Interviewer: The target is the putative bacterial mRNA interferase YoeB: MKARFSALAWEDYEYWQQTDHKILRRINDLIADIQKHPTQGIGRPLPLREKLAGCWVRRISAEHRLVYCEMGGEVVLLQLRQHYRKPDHSTE

The starting nanobody is: QVQLVESGGGLVQAGGSLRLSCGASGTSVSEVNVGWYRQASGKQRELVASILVNGATIYADSVKGRFTISRDNAKNTVYLQMNSLKPEDTAVYYCKASKITDSRVLNYWGQGTQVTVSS

Predicted structure:
């Protein structure tokens, strides 16, 4: 499945390129795994609910999450840093 | 030693198309993230498009739907297909490769190729 970055996800990716190559490798592994099986695999994939149905979170580390959605037959990476926090507080 | 050579720039009328090439030596394009950046006169260098080792892509909003990045492993080359060109696309276009090693990320830049879109 093709994957693409949102602007925020790319900012996070560039942050990790300058800051921590081990986290960057982990992110690359997660992306490759998501492309093979978007809803299963490494990083403990958890579905987001409500407004973000079709979106998922995987664990990068204790402090950081990878947030993504399946849209139009491709994976859109939304965030690669910090925890995802929705205004309605329904997901992690 | 990794080296990148851009080609395919030139003068084109608005609405036209160009294909930029980034030929690599000293590495396989399948083992590095490769991106296109551009710098218009008097402005900061900005991302245009990038393709990662795993095939994930990013496009600047200003080029989405008009530009396509692709990789040809057999020719060891990354392409930027630029369609529906606008005068605002006028810039020097640079190829960047990023290699992730055990200890750091290594970045390499090409020399740049001029793209000029008239009226």
């Amino acid at each position: 499945m093709k994957a693409r970055f949102s602007a925020l996800a790319w900012e996070d990716y560039e942050y990790w390129q300058q800051t921590d190559h081990k986290i960057l490798r982990r992110i690359n592994d997660l992306i490759a795994d998501i492309q093979k099986h978007p809803t299963q695999g490494i990083g403990r994939p958890l579905p987001l609910r409500e407004k973000l149905a079709g979106c998922w979170v995987r664990r990068i580390s204790a402090e950081h999450r990878l947030v993504y959605c399946e849209m139009g037959g491709e994976v859109v990476l939304l965030q690669l840093r910090q925890h995802y926090r929705k205004p309605d507080h329904s997901t992690e | 030693q990794v080296q990148l050579v851009e080609s395919g720039g030139g003068l084109v009328q608005a609405g036209g198309s160009l294909r930029l090439s980034c030929g690599a030596s000293g590495t396989s394009v399948s083992e590095v993230n490769v991106g296109w950046y551009r710098q218009a006169s008097g402005k900061q260098r900005e991302l245009v498009a990038s393709i990662l080792v795993n095939g994930a892509t990013i496009y600047a909003d200003s080029v989405k739907g008009r530009f396509t990045i692709s990789r040809d492993n057999a020719k060891n080359t990354v392409y930027l297909q630029m369609n529906s060109l606008k005068p605002e696309d006028t810039a020097v276009y640079y190829c960047k490769a990023s290699k992730i090693t055990d200890s750091r990320v290594l970045n390499y830049w090409g020399q740049g190729t001029q793209v000029t879109v008239s009226s």

How does it sit?

Designer: Numbering sequentially along each chain, the binder's CDR2 pairs backbone to backbone with the target strand at Ala3 and Phe5, and covers target Trp10 and Tyr13 on a helix. CDR3 meets target Gln17, His21, Leu24 and Arg25. All structures and binding effects here come from computation, not measurement.

Interviewer: Does L52G/V105A improve predicted recognition?

Designer: No, it worsens. Binder Leu52 lies against target Phe5, Trp10 and Tyr13, and binder Val105 against target Gln17. Trimming both may cost packing, but this candidate has no reliable pose.

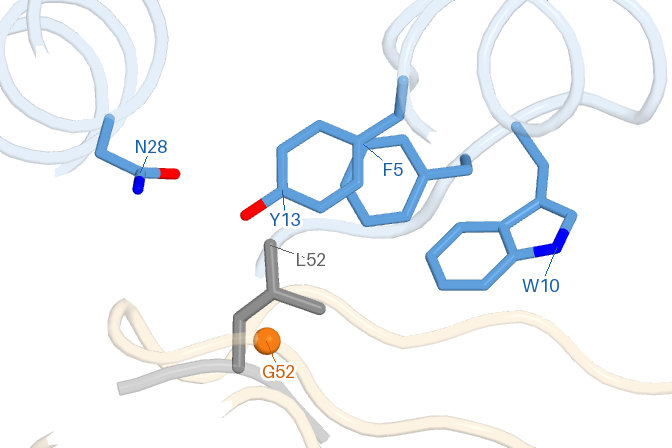
L52G near target Phe5, Trp10 and Tyr13, with the old side chain gray, the new orange and target residues blue. In every panel, a dashed line is a polar contact in that particular model; the discussion ignores those that don't recur across predictions.

Interviewer: Would T57I/I58F make it a weaker binder?

Designer: Stronger, in fact, by prediction, so this becomes the baseline. Binder Ile57 keeps the backbone hydrogen bonds to target Ala3 and Phe5. Binder Phe58 retains contact with target Phe5 and Trp10 and adds Ser6. Neither mutation can be credited alone.

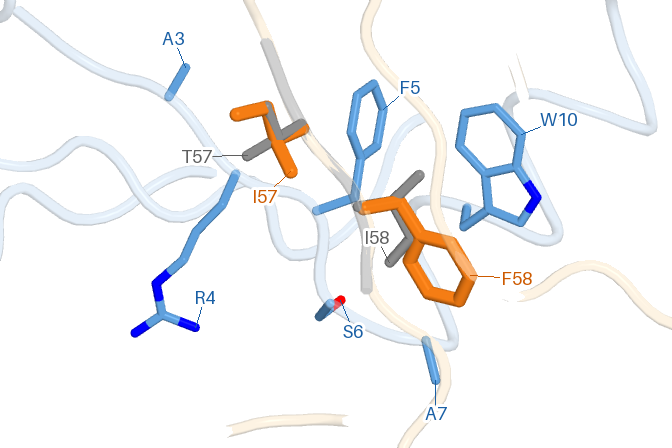
T57I/I58F near target Ala3, Phe5, Ser6 and Trp10.

Interviewer: If I introduce N54Y/R104L, does binding go down?

Designer: Yes, predicted binding drops sharply. Binder Asn54 touches target Ile31 and hydrogen-bonds with Asn28 and Gln35, while binder Arg104 only grazes target His21. Tyrosine may be too bulky, but no dependable pose shows which mutation matters.

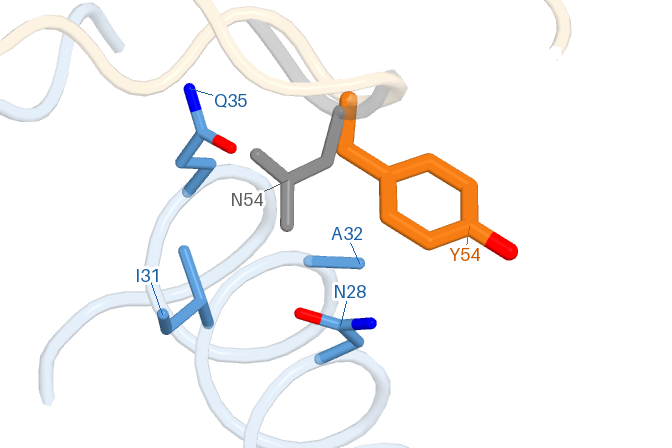
N54Y near target Asn28, Ile31, Ala32 and Gln35.

Interviewer: True or false: L52W would outperform the baseline.

Designer: False, it is predicted to underperform badly, with no settled pose. Target Phe5, Trp10 and Tyr13 surround binder Leu52 and probably leave too little room for tryptophan's double ring.

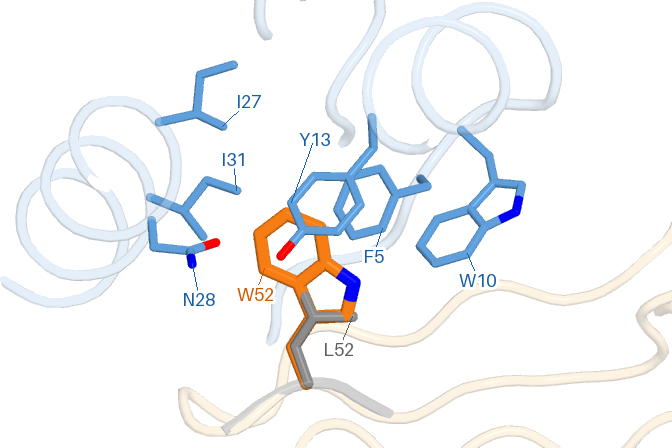
L52W laid onto the earlier pose, near target Phe5, Trp10 and Tyr13.

Interviewer: Is F58I/V105T worse at binding than the baseline?

Designer: Yes, far worse in prediction, and its placement is uncertain. Binder Phe58 covers target Phe5, Ser6 and Trp10, while binder Val105 brushes target Gln17, His21 and Leu24. The lost ring, the added hydroxyl or their combination could be responsible.

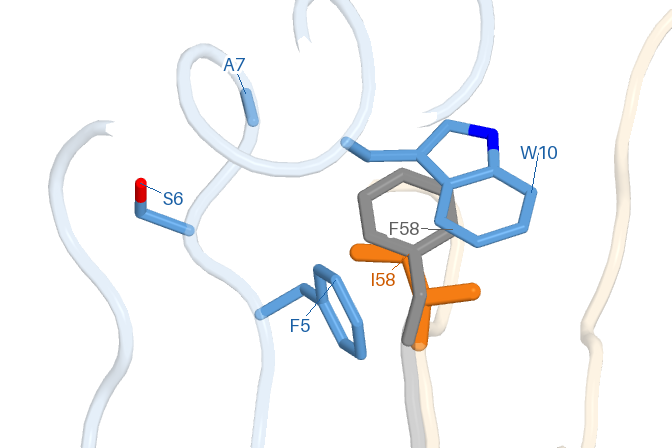
F58I near target Phe5, Ser6 and Trp10.

Interviewer: Does N54T improve recognition?

Designer: Yes, predicted recognition improves greatly, and the mutation joins the baseline. Binder Thr54 gives up asparagine's hydrogen bond to the backbone of target Asn28, but nestles against Asn28, Ile31 and Ala32, its own backbone still bonding to Gln35. Its compact, methyl-bearing side chain probably suits this helix face. Binder Thr101 also gains a backbone hydrogen bond to target Arg25.

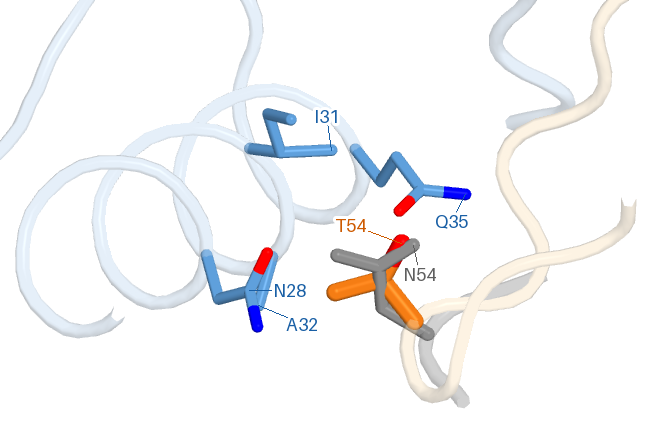
N54T near target Asn28, Ile31, Ala32 and Gln35.

Interviewer: Would T54N/D102Y weaken binding?

Designer: Yes, the prediction is much weaker. Restoring binder Asn54 loses that helix packing. Binder Tyr102 leans on target Arg25 but lacks aspartate's salt bridge, and the backbone bond to target His21 passes to binder Ser103. The reversion probably hurts; tyrosine's share is unclear.

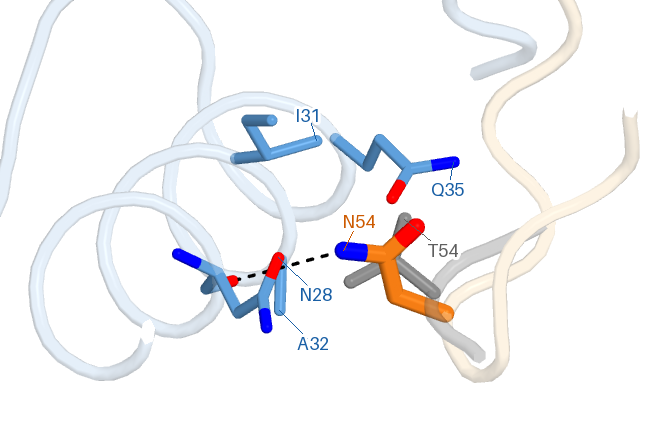
T54N near target Asn28, Ile31, Ala32 and Gln35.

Interviewer: With I100E, does binding go down?

Designer: Yes, computed binding falls steeply. Binder Glu100 touches target Leu24 as isoleucine does, but putting a charge against that nonpolar side chain is probably costly. Binder Thr54 also loses its packing against target Asn28.

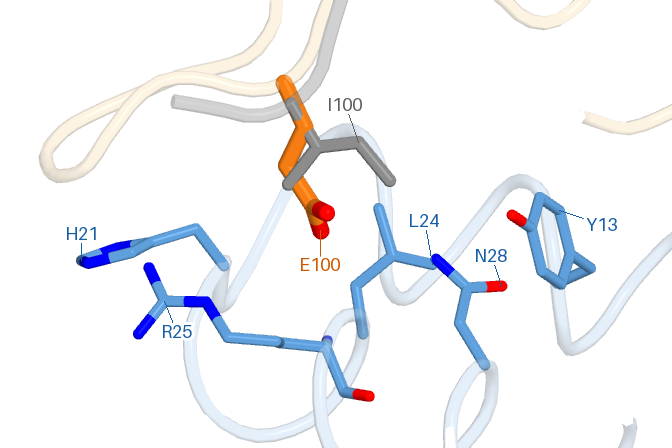
I100E near target Leu24, Arg25 and Asn28.

Interviewer: True or false: A56I would beat the baseline.

Designer: False, it is expected to fall far behind, and cannot be placed reliably. Binder Ala56 tucks its methyl against target Ala3 and Phe5, where a larger, branched side chain may disrupt the neighbouring backbone pairing.

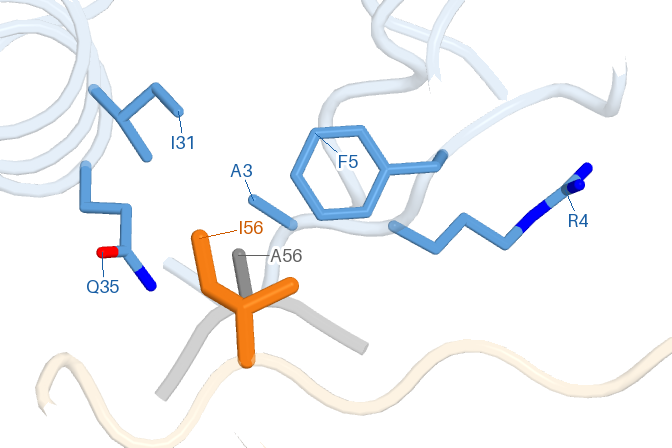
A56I near target Ala3, Phe5 and Ile31.

Interviewer: Is the S103W candidate worse than the baseline?

Designer: Yes, it is predicted to be worse. Serine and tryptophan at binder position 103 both only skim target His21, so the contacts don't explain it.

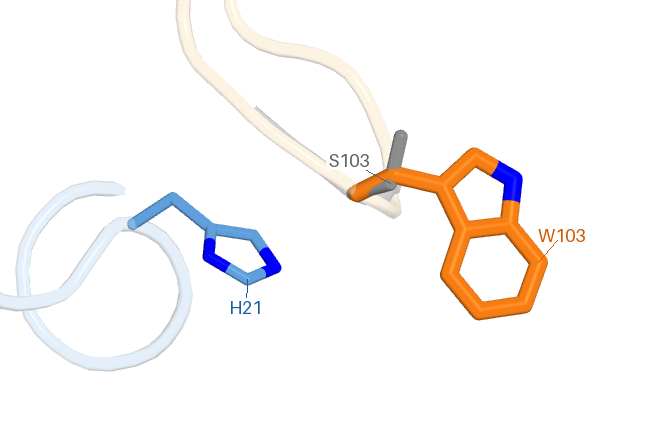
S103W near target His21.

Interviewer: Does L52V confer better recognition?

Designer: Yes, modelled recognition improves greatly, making this the baseline. Binder Val52 still meets target Phe5, Trp10 and Tyr13. Binder Asn33 gains packing against target Tyr13 and a hydrogen bond to Gln17, and binder Val53 now reaches target Asn28. The shorter side chain may let its neighbours settle closer while preserving hydrophobic contact.

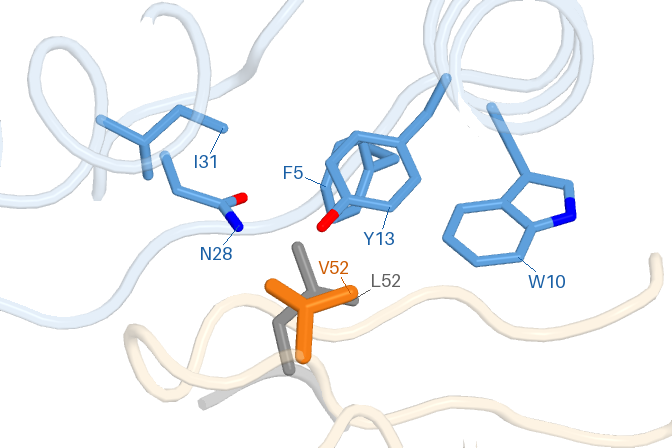
L52V near target Phe5, Trp10 and Tyr13.

Interviewer: Does S103L make it a weaker binder?

Designer: Yes, much weaker by prediction, without a trustworthy pose. Binder Ser103 now hydrogen-bonds to target His21 through its backbone. Leucine could in principle do likewise, so the cause is unclear, though both larger, nonpolar replacements fare poorly here.

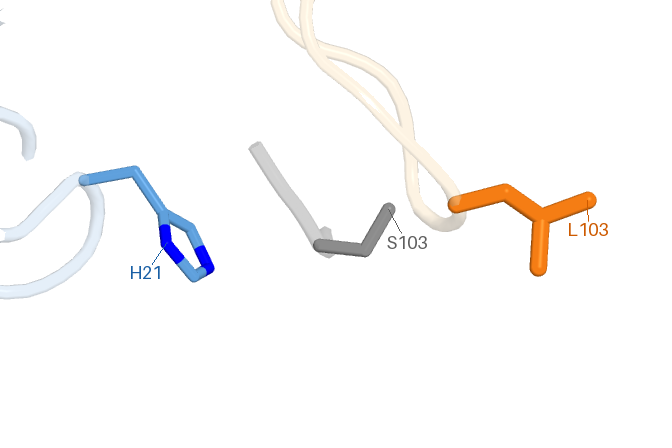
S103L laid onto the earlier pose, near target His21.

Interviewer: If I introduce T54I/A56Y, does binding drop?

Designer: Yes, predicted binding drops heavily, and no clear pose emerges. Binder Thr54 hydrogen-bonds to target Gln35, which isoleucine's side chain cannot do. Tyrosine may crowd target Ala3 and Phe5, where binder Ala56 fits. Either could be responsible.

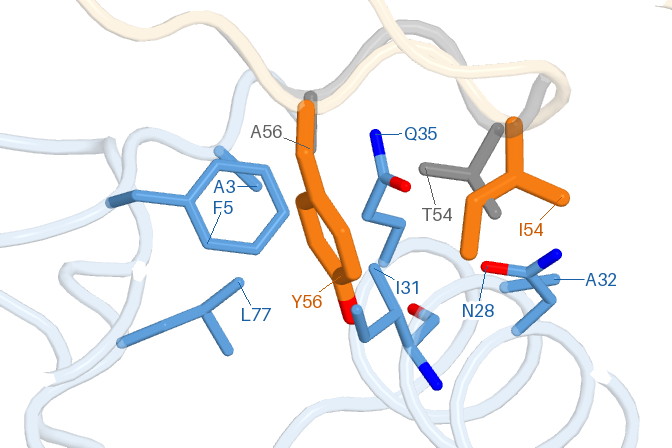
T54I/A56Y laid onto the earlier pose, near target Ala3, Phe5, Ile31 and Gln35.

Interviewer: True or false: F58V would outperform the baseline.

Designer: False, they roughly tie in prediction, so binder Phe58 stays. Valine loses target Ser6 but keeps Phe5 and Trp10, suggesting the ring is dispensable. Binder Ser98 gains a hydrogen bond to target Gln17, and binder Ile100 contacts target Arg25, perhaps compensating.

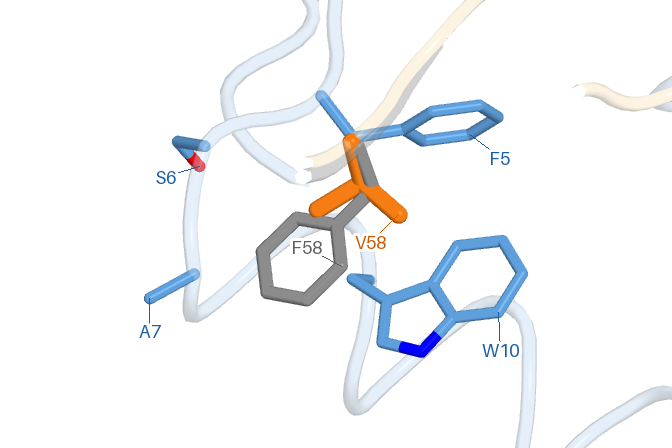
F58V near target Phe5, Ser6 and Trp10.

Interviewer: Is S50N worse at binding than the baseline?

Designer: No, it is computed to be about equivalent, and binder Ser50 stays. Either small polar side chain rests against target Trp10. Binder Phe58 loses contact with target Ser6 at no apparent cost.

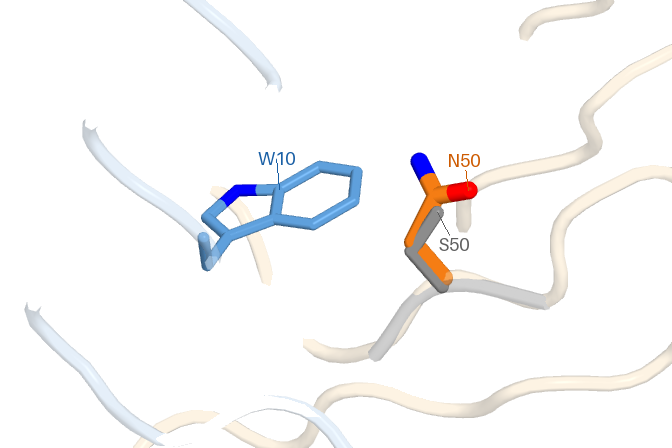
S50N near target Trp10.

Interviewer: Does I57L improve recognition?

Designer: No, predicted recognition is essentially unaffected, and binder Ile57 stays. This position bonds to target Ala3 and Phe5 through its backbone, which probably explains why leucine serves equally. Binder Ile100 picks up target Arg25 without evident benefit.

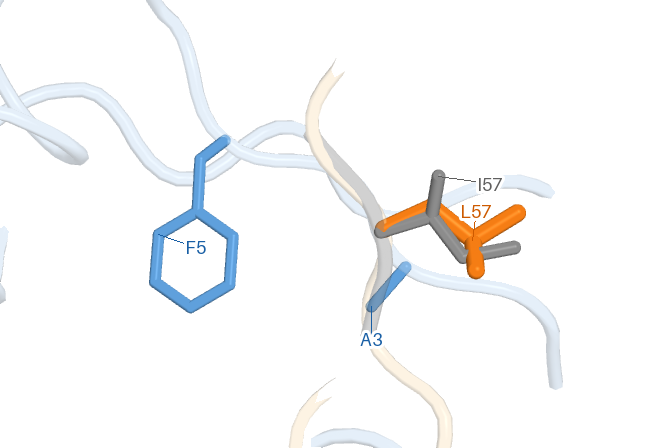
I57L near target Ala3 and Phe5.

Interviewer: Would D102I leave it a weaker binder?

Designer: Yes, far weaker as modelled, with no convincing pose. In this baseline, binder Asp102 bonds to target His21 through its backbone. Isoleucine might distort the loop, or remove a helpful negative charge near target Lys22 and Arg25.

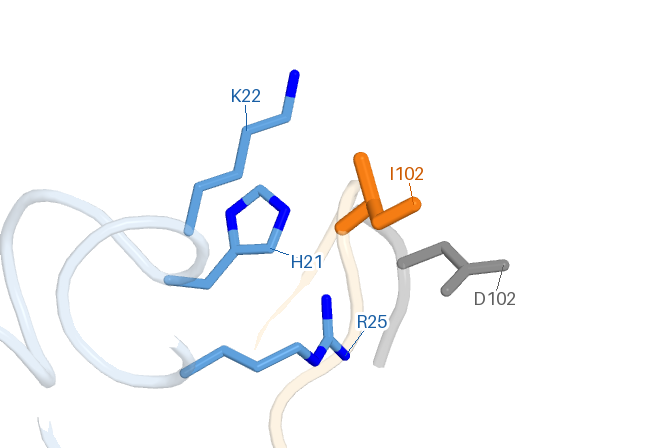
D102I laid onto the earlier pose, near target His21, Lys22 and Arg25.

Interviewer: Which candidate is best overall?

Designer: The one carrying L52V/N54T/T57I/I58F, predicted to bind far better than the start, with a confidently modelled interface: QVQLVESGGGLVQAGGSLRLSCGASGTSVSEVNVGWYRQASGKQRELVASIVVTGAIFYADSVKGRFTISRDNAKNTVYLQMNSLKPEDTAVYYCKASKITDSRVLNYWGQGTQVTVSS

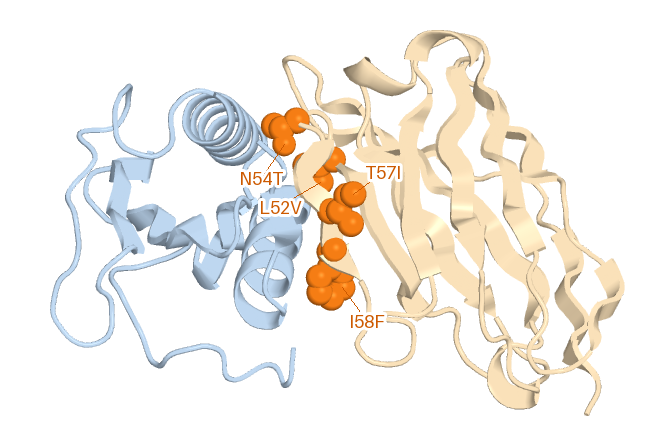
The final complex, target pale blue and binder pale orange, with the side chains of L52V/N54T/T57I/I58F as orange spheres.

Interviewer: What does this target want from a binder?

Designer: The predictions favor a compact CDR2: binder Val52 against target Phe5, Trp10 and Tyr13; binder Thr54 against the target helix from Asn28 to Gln35; and a small binder Ala56 beside the backbone pairing at 57, where isoleucine or leucine serves. Binder position 58 takes a hydrophobic phenylalanine or valine over target Phe5 and Trp10.

In CDR3, they favor nonpolar Ile100 against target Leu24, and the binder's small, polar Asp102 and Ser103, whose backbones engage target His21. On the binder, they argue against extra bulk at 52 or 56, a negative charge at 100, and large hydrophobic side chains at 102 or 103.